The target was a DUF779 domain-containing protein from Alphaproteobacteria.

Target sequence: MPDRVLFTPKARELLLQLLADHGPLIFHVSGGCCEGSAPMCFRQADFRVGPGDVLLGAVEGCPFYVGPEQFAYWAYSELTVDVTDGGGDSFSLEAADGLRFIVRSRLFTDAEANELDAMGPPPRGPIGAANTEFRSNDQLA

Starting binder sequence: PLTEAMRKSLKEKLLAGDASELPDYKRDQYEFLKGRIPYNPEEFEEFVDKFLDMYDKELKKQQ

Co-folded model of the target and the binder:
């Protein structure tokens, strides 16, 4: 089964530092006007998942959500989360370190897309007790 | 940049949930974050202060 979200080694390293410093984390991409497609990283306790938010997966147990409108653009895209310099003014946790999570994408192949379609849509809303859970994605991008 | 008077007036409005004087992109950000982060009153004021700090820095970068 193809993964919808991957973290580069640099992004995973930053995630682990933030996890150690802040406890459980959550990622959200709103598709908002000034943030573009960049993910924001919050403490899980500080962020309320909306009922339409789409769970794409998890990394190190930290869920990665996207807003419903942005999911319409990414339903058939593999996302790779990376890190760059220069985000000092943001509500995202990594900004305090002068860093910024970013995302790049590729389209799934036809075979990957068919496999995802056969599995049904990703879950929406807060993490539930369903057997299908997000899992940490160890693949490198 | 925000003068002290402008910031004080805007803070009072944002604490009351009134974002009508923000430009569209900033209003959208305020409404999104306000709707997703649970706050007690002290935490909400801290959010508004940080929000205004960021907005002021953005305005200074334009100048």
């Amino acid at each position: 089964m193809p993964d919808r979200v991957l973290f580069t080694p640099k992004a995973r390293e930053l995630l682990l530092q933030l996890l150690a410093d802040h406890g459980p984390l959550i990622f959200h991409v709103s598709g908002g006007c000034c943030e573009g497609s960049a993910p924001m990283c919050f403490r899980q306790a500080d962020f309320r998942v909306g009922p339409g938010d789409v769970l794409l997966g998890a990394v190190e147990g930290c869920p990665f959500y996207v807003g419903p409108e942005q999911f319409a653009y990414w339903a058939y895209s593999e996302l790779t989360v990376d890190v760059t310099d220069g985000g000092g003014d943001s509500f995202s946790l990594e900004a305090a370190d002068g860093l910024r999570f970013i995302v790049r994408s590729r389209l799934f192949t036809d075979a990957e897309a068919n496999e995802l379609d056969a599995m049904g849509p990703p879950p929406r809303g807060p993490i539930g007790a369903a057997n299908t859970e997000f899992r940490s994605n160890d693949q490198l991008a | 940049p925000l003068t002290e008077a402008m910031r004080k007036s805007l803070k009072e409005k944002l604490l009351a949930g009134d974002a009508s004087e923000l430009p569209d992109y900033k209003r959208d950000q305020y409404e999104f974050l306000k709707g997703r982060i649970p706050y007690n009153p002290e935490e909400f004021e801290e959010f508004v202060d940080k929000f205004l700090d960021m907005y002021d820095k953005e305005l200074k970068k334009q100048q």

All structures and binding effects described here were computed, not measured.

## Trial 1: positions 32, 36 and 57

With Phe32→Gln + Arg36→Tyr + Lys57→Leu, computed binding went down sharply relative to the starting binder, which served as the first template. Binder Phe32 had rested against target His28, Ser30 and Phe47. Binder Arg36 had lain against that same phenylalanine, made a backbone hydrogen bond with target Arg48 and formed a salt bridge with target Asp53, while binder Lys57 had paired with target Asp89. The variant could not be placed reliably, perhaps because it lost a packing ring and its charge pairing at these sites together.

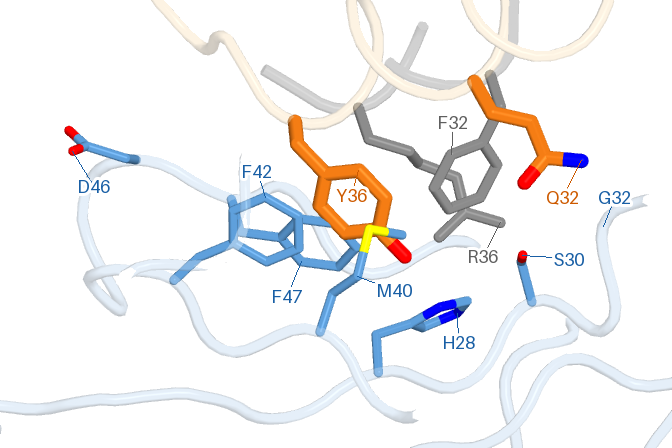
Arg36→Tyr + Phe32→Gln overlaid on the template's pose near target His28, Ser30 and Phe47, with old side chains gray, new ones orange and target residues blue. These views use one predicted model apiece and draw its polar contacts as dashes; the description keeps to bonds found in a majority of the models.

## Trial 2: positions 32, 34 and 35

The variant Phe32→Gln + Lys34→Tyr + Gly35→Gln was expected to be a weaker binder. Binder Lys34 had only grazed target Arg48, to which the backbone of binder Gly35 was hydrogen-bonded. No dependable complex emerged. Losing the Phe32 ring was a plausible cause, as was replacing a glycine near the end of a helix, where its backbone freedom often matters.

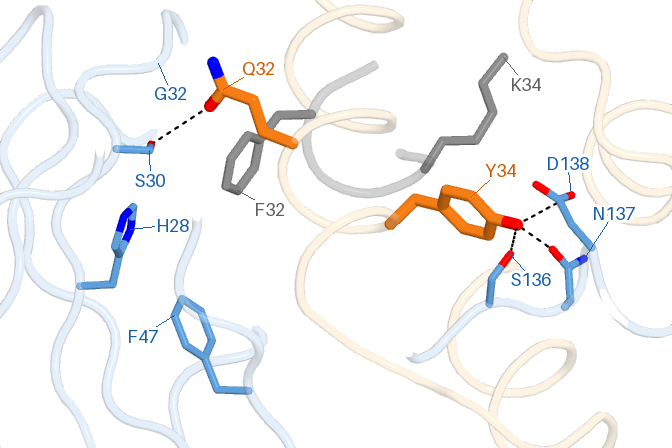
Phe32→Gln + Lys34→Tyr with target His28, Ser30 and Phe47.

## Trial 3: positions 32, 34 and 36

The predicted effect of Phe32→Asn + Lys34→Tyr + Arg36→Tyr was negative, and the binding geometry was uncertain. Short, polar asparagine probably could not cover target Phe47 and His28 as the binder's ring had, and tyrosine offered target Asp53 no positive charge.

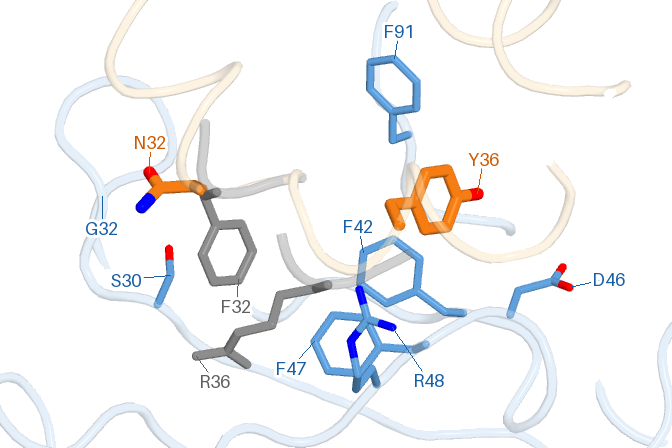
Phe32→Asn + Arg36→Tyr overlaid on the template's pose near target Ser30, Phe47 and Arg48.

## Trial 4: positions 28, 36 and 57

Asp28→Thr + Arg36→Gln + Lys57→Arg scored about level with the template in the predictions and was not kept. Binder Gln36 preserved the contact with target Phe47 and the backbone pairing with target Arg48, added a hydrogen bond to that backbone, and exchanged the Asp53 salt bridge for a hydrogen bond. Binder Arg57 still paired with target Asp89, and position 28 still just brushed target Cys33. A slender hydrogen-bond donor thus appeared sufficient at position 36, even without a charge.

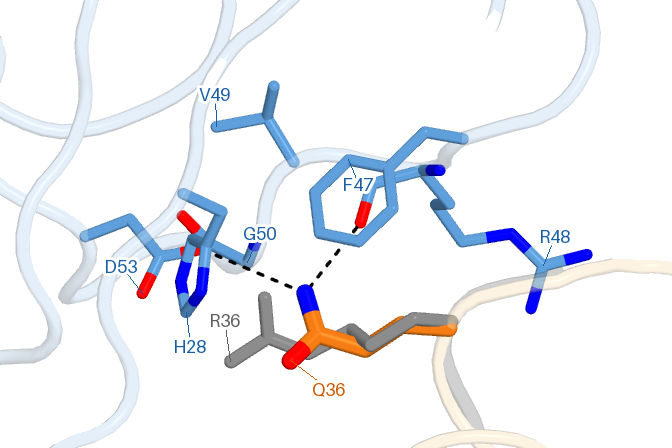
Arg36→Gln with target Phe47, Arg48 and Asp53.

## Trial 5: positions 33, 47 and 54

By the model, Leu33→Met + Phe47→Trp + Met54→Val made the design less likely to bind. All three original binder residues had enclosed target Phe91, with Met54 also reaching target Asp89 and Ser90. The replacements were hydrophobic, yet no reliable pose was found, suggesting that shape mattered as well: tryptophan may have crowded the site, or valine fallen short.

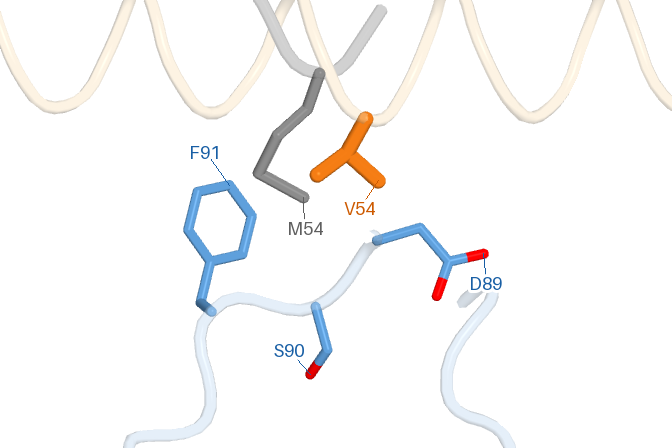
Met54→Val with target Asp89, Ser90 and Phe91.

## Trial 6: positions 25 and 37

Computed binding fell steeply with Tyr25→Phe + Ile37→Glu, and the complex became ill-defined. Binder Tyr25 had been marginal to target Cys33, and binder Ile37 to target Asp46 and Arg48, so lost contacts explained little. Glutamate may have been repelled by Asp46, or the binder's loop may have needed a hydrophobic residue there.

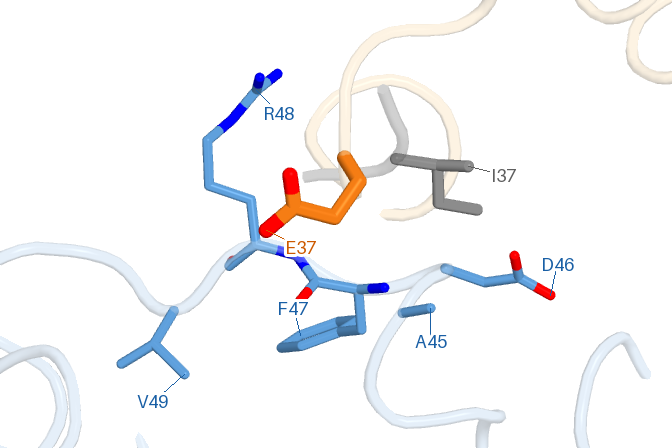
Ile37→Glu overlaid on the template's pose near target Asp46, Phe47 and Arg48.

## Trial 7: positions 36, 37 and 50

Arg36→Trp + Ile37→Lys + Lys50→Val scored far below the template in the predictions, with no trustworthy placement. Tryptophan put a bulky ring where arginine had reached target Asp53, and the loop again received a charge. Valine was also much shorter than binder Lys50, which had lain against target Phe91. Any of these could have contributed.

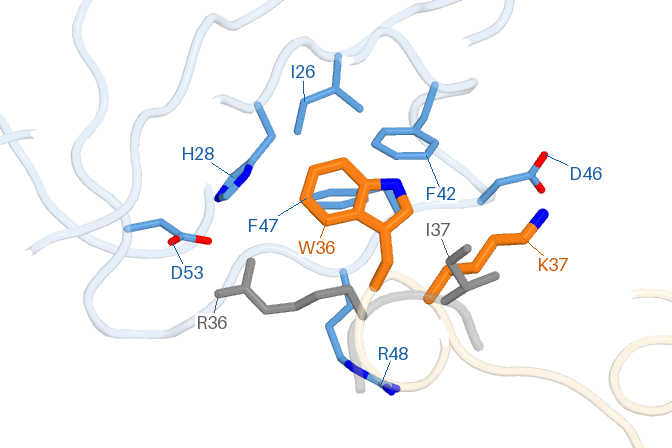
Arg36→Trp + Ile37→Lys overlaid on the template's pose near target Asp46, Phe47 and Asp53.

## Trial 8: positions 36 and 51

For Arg36→Asp + Phe51→Met, the predicted effect was strongly negative. Aspartate reversed the charge that had faced target Asp53, and methionine removed a binder ring that had pressed on target Phe91. Repulsion and looser packing were both plausible, although the pose was too uncertain to show either.

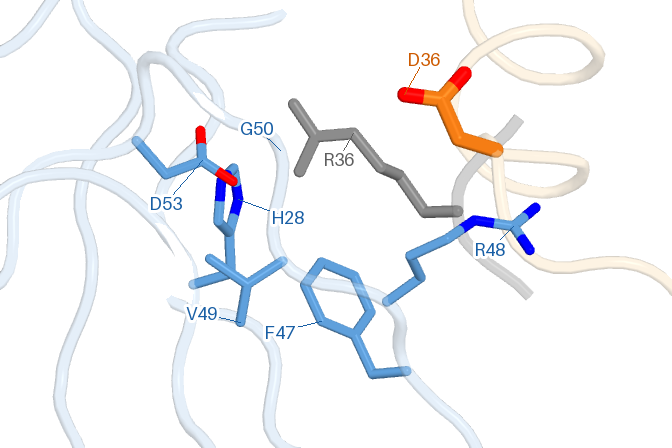
Arg36→Asp overlaid on the template's pose near target Phe47, Arg48 and Asp53.

## Trial 9: positions 29, 36 and 51

Gln29→Tyr + Arg36→Phe + Phe51→Met was expected to be a much weaker binder, and it lacked a well-defined pose. Binder Gln29 had sat against target Cys34, where tyrosine may have been too large. Phenylalanine at position 36 could not hydrogen-bond to target Asp53 through its side chain, and the Phe51 ring was again missing.

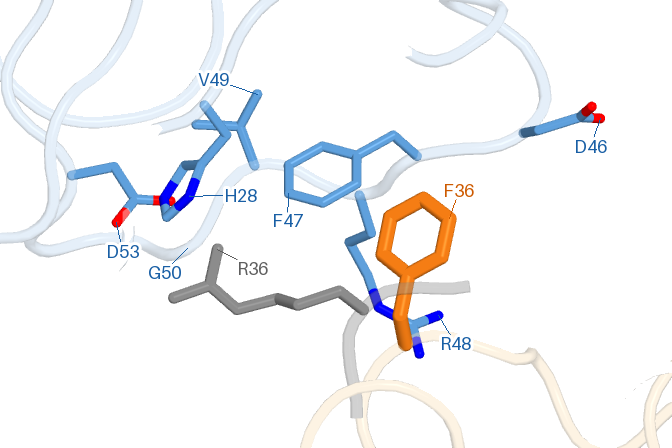
Arg36→Phe overlaid on the template's pose near target Phe47, Arg48 and Asp53.

## Trial 10: positions 34 and 36

With Lys34→Asn + Arg36→Asp, the design was far less likely to bind, by the model, and could not be positioned with confidence. Because binder Lys34 had hardly engaged the target, the charge reversal opposite target Asp53 was the likelier cause, though it was not tested alone.

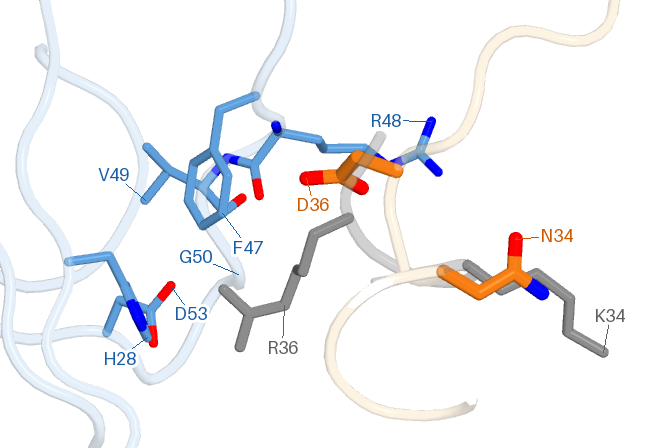
Arg36→Asp + Lys34→Asn overlaid on the template's pose near target Arg48 and Asp53.

## Trial 11: positions 35, 36 and 57

Gly35→Leu + Arg36→Phe + Lys57→Glu sent computed binding down by a wide margin. The variant, which had no settled pose, lacked the positive partners of target Asp53 and Asp89, and brought a like charge toward the latter. Leucine may also have strained the turn where binder Gly35 had bonded to target Arg48.

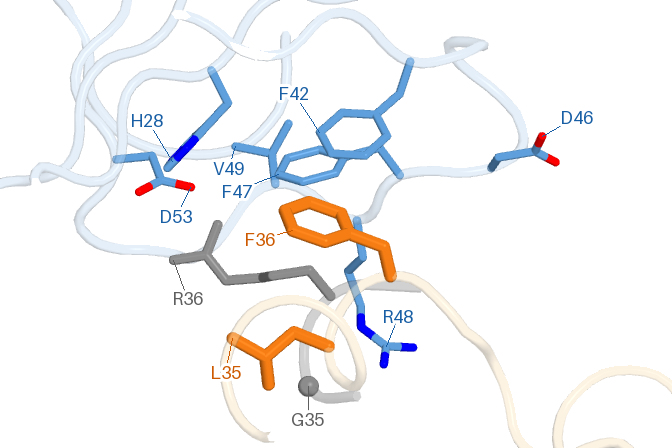
Arg36→Phe + Gly35→Leu overlaid on the template's pose near target Phe47, Arg48 and Asp53.

## Trial 12: positions 33 and 36

The predicted effect of Leu33→Arg + Arg36→Glu was severely negative, and no credible arrangement emerged. Arginine introduced a charge where binder Leu33 had covered target Phe91. Glutamate resembled the tolerated glutamine in shape but could not donate a hydrogen bond to target Asp53 and would probably repel it.

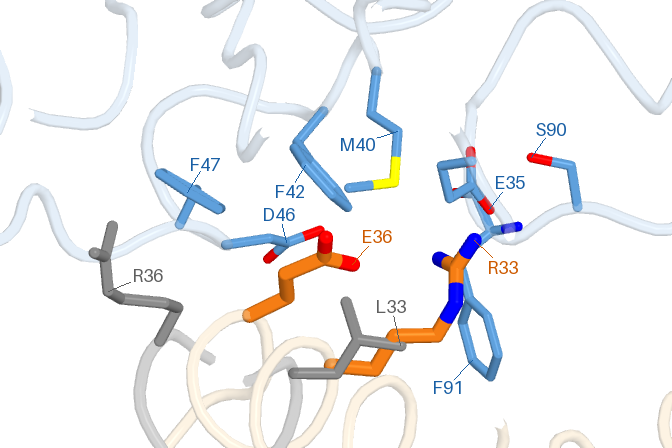
Arg36→Glu + Leu33→Arg overlaid on the template's pose near target Phe47 and Phe91.

## Trial 13: positions 32, 33 and 51

Phe32→Gly + Leu33→Pro + Phe51→Met scored well below the template in the predictions, a large drop that left the pose undetermined. The replacements removed or altered side chains that had covered target Phe47 and Phe91. Adjacent glycine and proline were also likely to disrupt the binder's second helix.

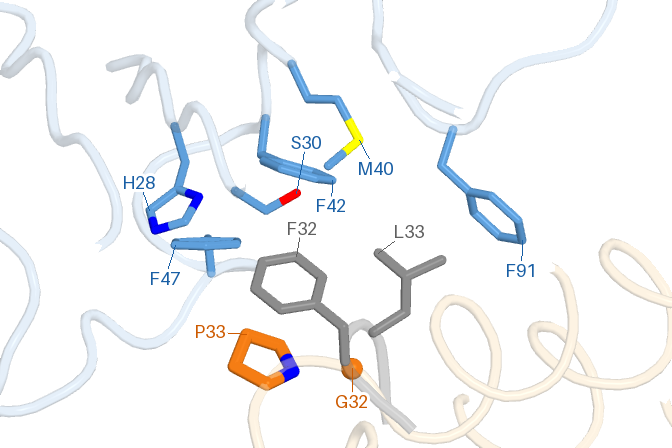
Phe32→Gly + Leu33→Pro overlaid on the template's pose near target His28, Phe47 and Phe91.

## Trial 14: positions 29 and 37

With Gln29→Glu + Ile37→Leu, computed binding went up, and this variant became the template. Binder Glu29 kept the contact with target Cys34. Whereas isoleucine had merely skimmed target Asp46 and Arg48, binder Leu37 settled against target Phe42, Phe47 and Phe91. Binder Pro38 and Tyr39 gained hydrogen bonds to target Arg48 and the Ala45 backbone, respectively, although the salt bridge from binder Lys57 to target Asp89 was lost. Leucine branches farther from the backbone than isoleucine, which may have let it reach the aromatic patch, but its effect was not isolated.

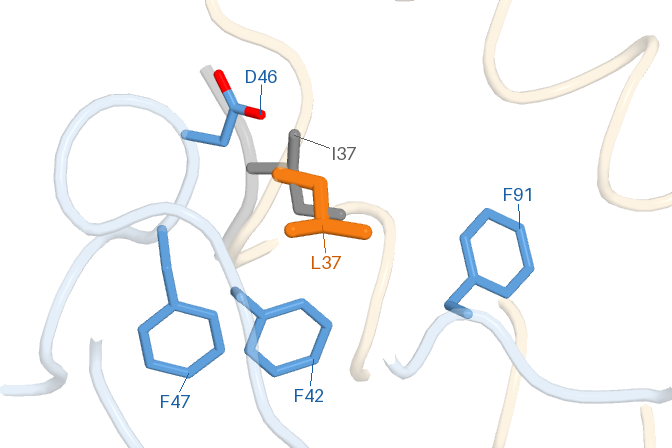
Ile37→Leu with target Phe42, Phe47 and Phe91.

## Trial 15: positions 28, 38 and 54

Asp28→Arg + Pro38→Ile + Met54→Ile was expected to be a stronger binder and was carried forward. Binder Pro38 had bonded to target Arg48; Ile38 instead paired its backbone with that of target Asp46 and lay along Asp46, Phe47 and Arg48. Unlike proline, isoleucine has a backbone NH to donate, which may have enabled this pairing. Binder Ile54 kept methionine's contacts with target Ser90 and Phe91 and added Asp89, while Arg28 stayed marginal to target Cys33.

The Lys57 salt bridge returned, but binder Leu37 left target Phe47, and binder Tyr39 lost its contacts with target Ala45 and Asp46. The predicted gain could not be assigned to one replacement.

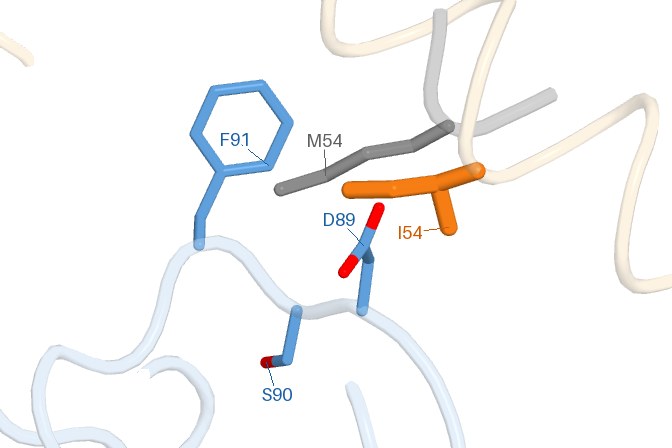
Met54→Ile with target Asp89, Ser90 and Phe91.

## Trial 16: positions 25 and 50

Computed binding was essentially unchanged by Tyr25→Asn + Lys50→Met, so the template was retained. Binder position 25 gave up its faint contact with target Cys33, and Met50 rested on target Phe91 as lysine had. A long aliphatic chain, rather than a charge, seemed to be what position 50 supplied.

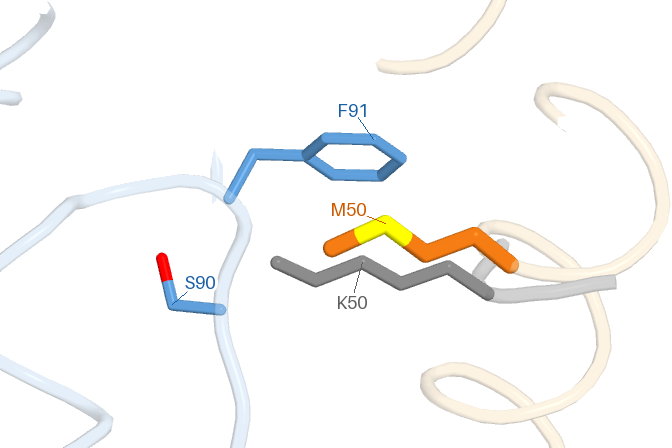
Lys50→Met with target Ser90 and Phe91.

## Trial 17: positions 11, 39 and 61

By the model, Lys11→Arg + Tyr39→Met + Lys61→Arg was more likely to bind, and it replaced the template. Binder positions 11 and 39 had no persistent target contact before or after. Binder Lys61 had by then only brushed target Gly87 and Gly88, and Arg61 brushed Gly88. Elsewhere, binder Lys50 gained a hydrogen bond to the target Ser90 backbone, while Leu37 lost target Phe91 and Ile38 lost target Phe47. These contacts did not clearly explain the improvement.

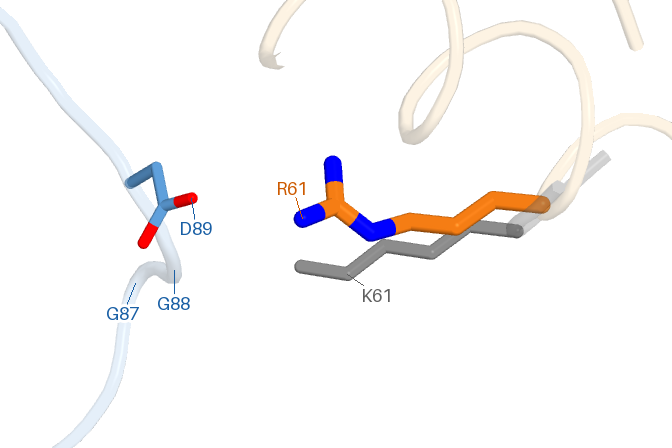
Lys61→Arg with target Gly87, Gly88 and Asp89.

## The final design and the target's preferences

The best design combined the replacements of trials 14, 15 and 17. It was expected to be a much stronger binder than the starting sequence, and its interface was modelled with confidence.

Final binder sequence: PLTEAMRKSLREKLLAGDASELPDYKRREYEFLKGRLIMNPEEFEEFVDKFLDIYDKELKRQQ

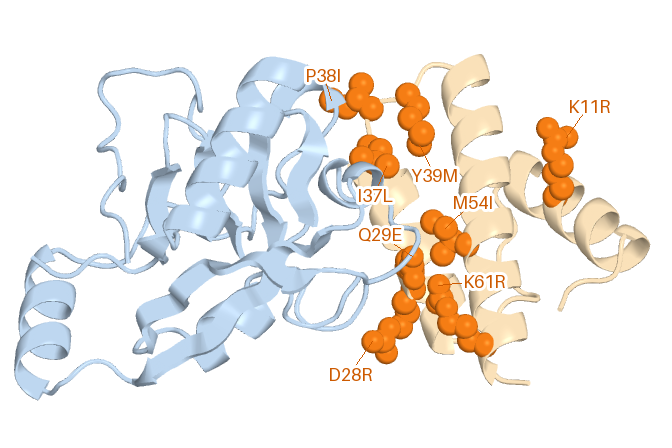
The final complex, with the target pale blue, the binder pale orange and side chains that differ from the start as orange spheres.

The predictions favored hydrophobic cover for the target's exposed phenylalanines: binder Phe32 against target Phe47 and His28, Leu37 against target Phe42, and binder Leu33, Phe47, Phe51 and Ile54 around target Phe91, joined by a long chain at position 50. On the polar side, they favored arginine or glutamine at binder position 36 facing target Asp53, and backbone pairing from positions 36 and 38 to target Arg48 and Asp46. Lysine or arginine at position 57 suited target Asp89, though that salt bridge appeared dispensable.

Designs fared poorly in the predictions when they carried acidic or aromatic residues at position 36, charges at 33 or 37, small or polar residues at 32, or replacements of Gly35 or Phe51. Since replacements were always made in combination, these preferences remained inferences.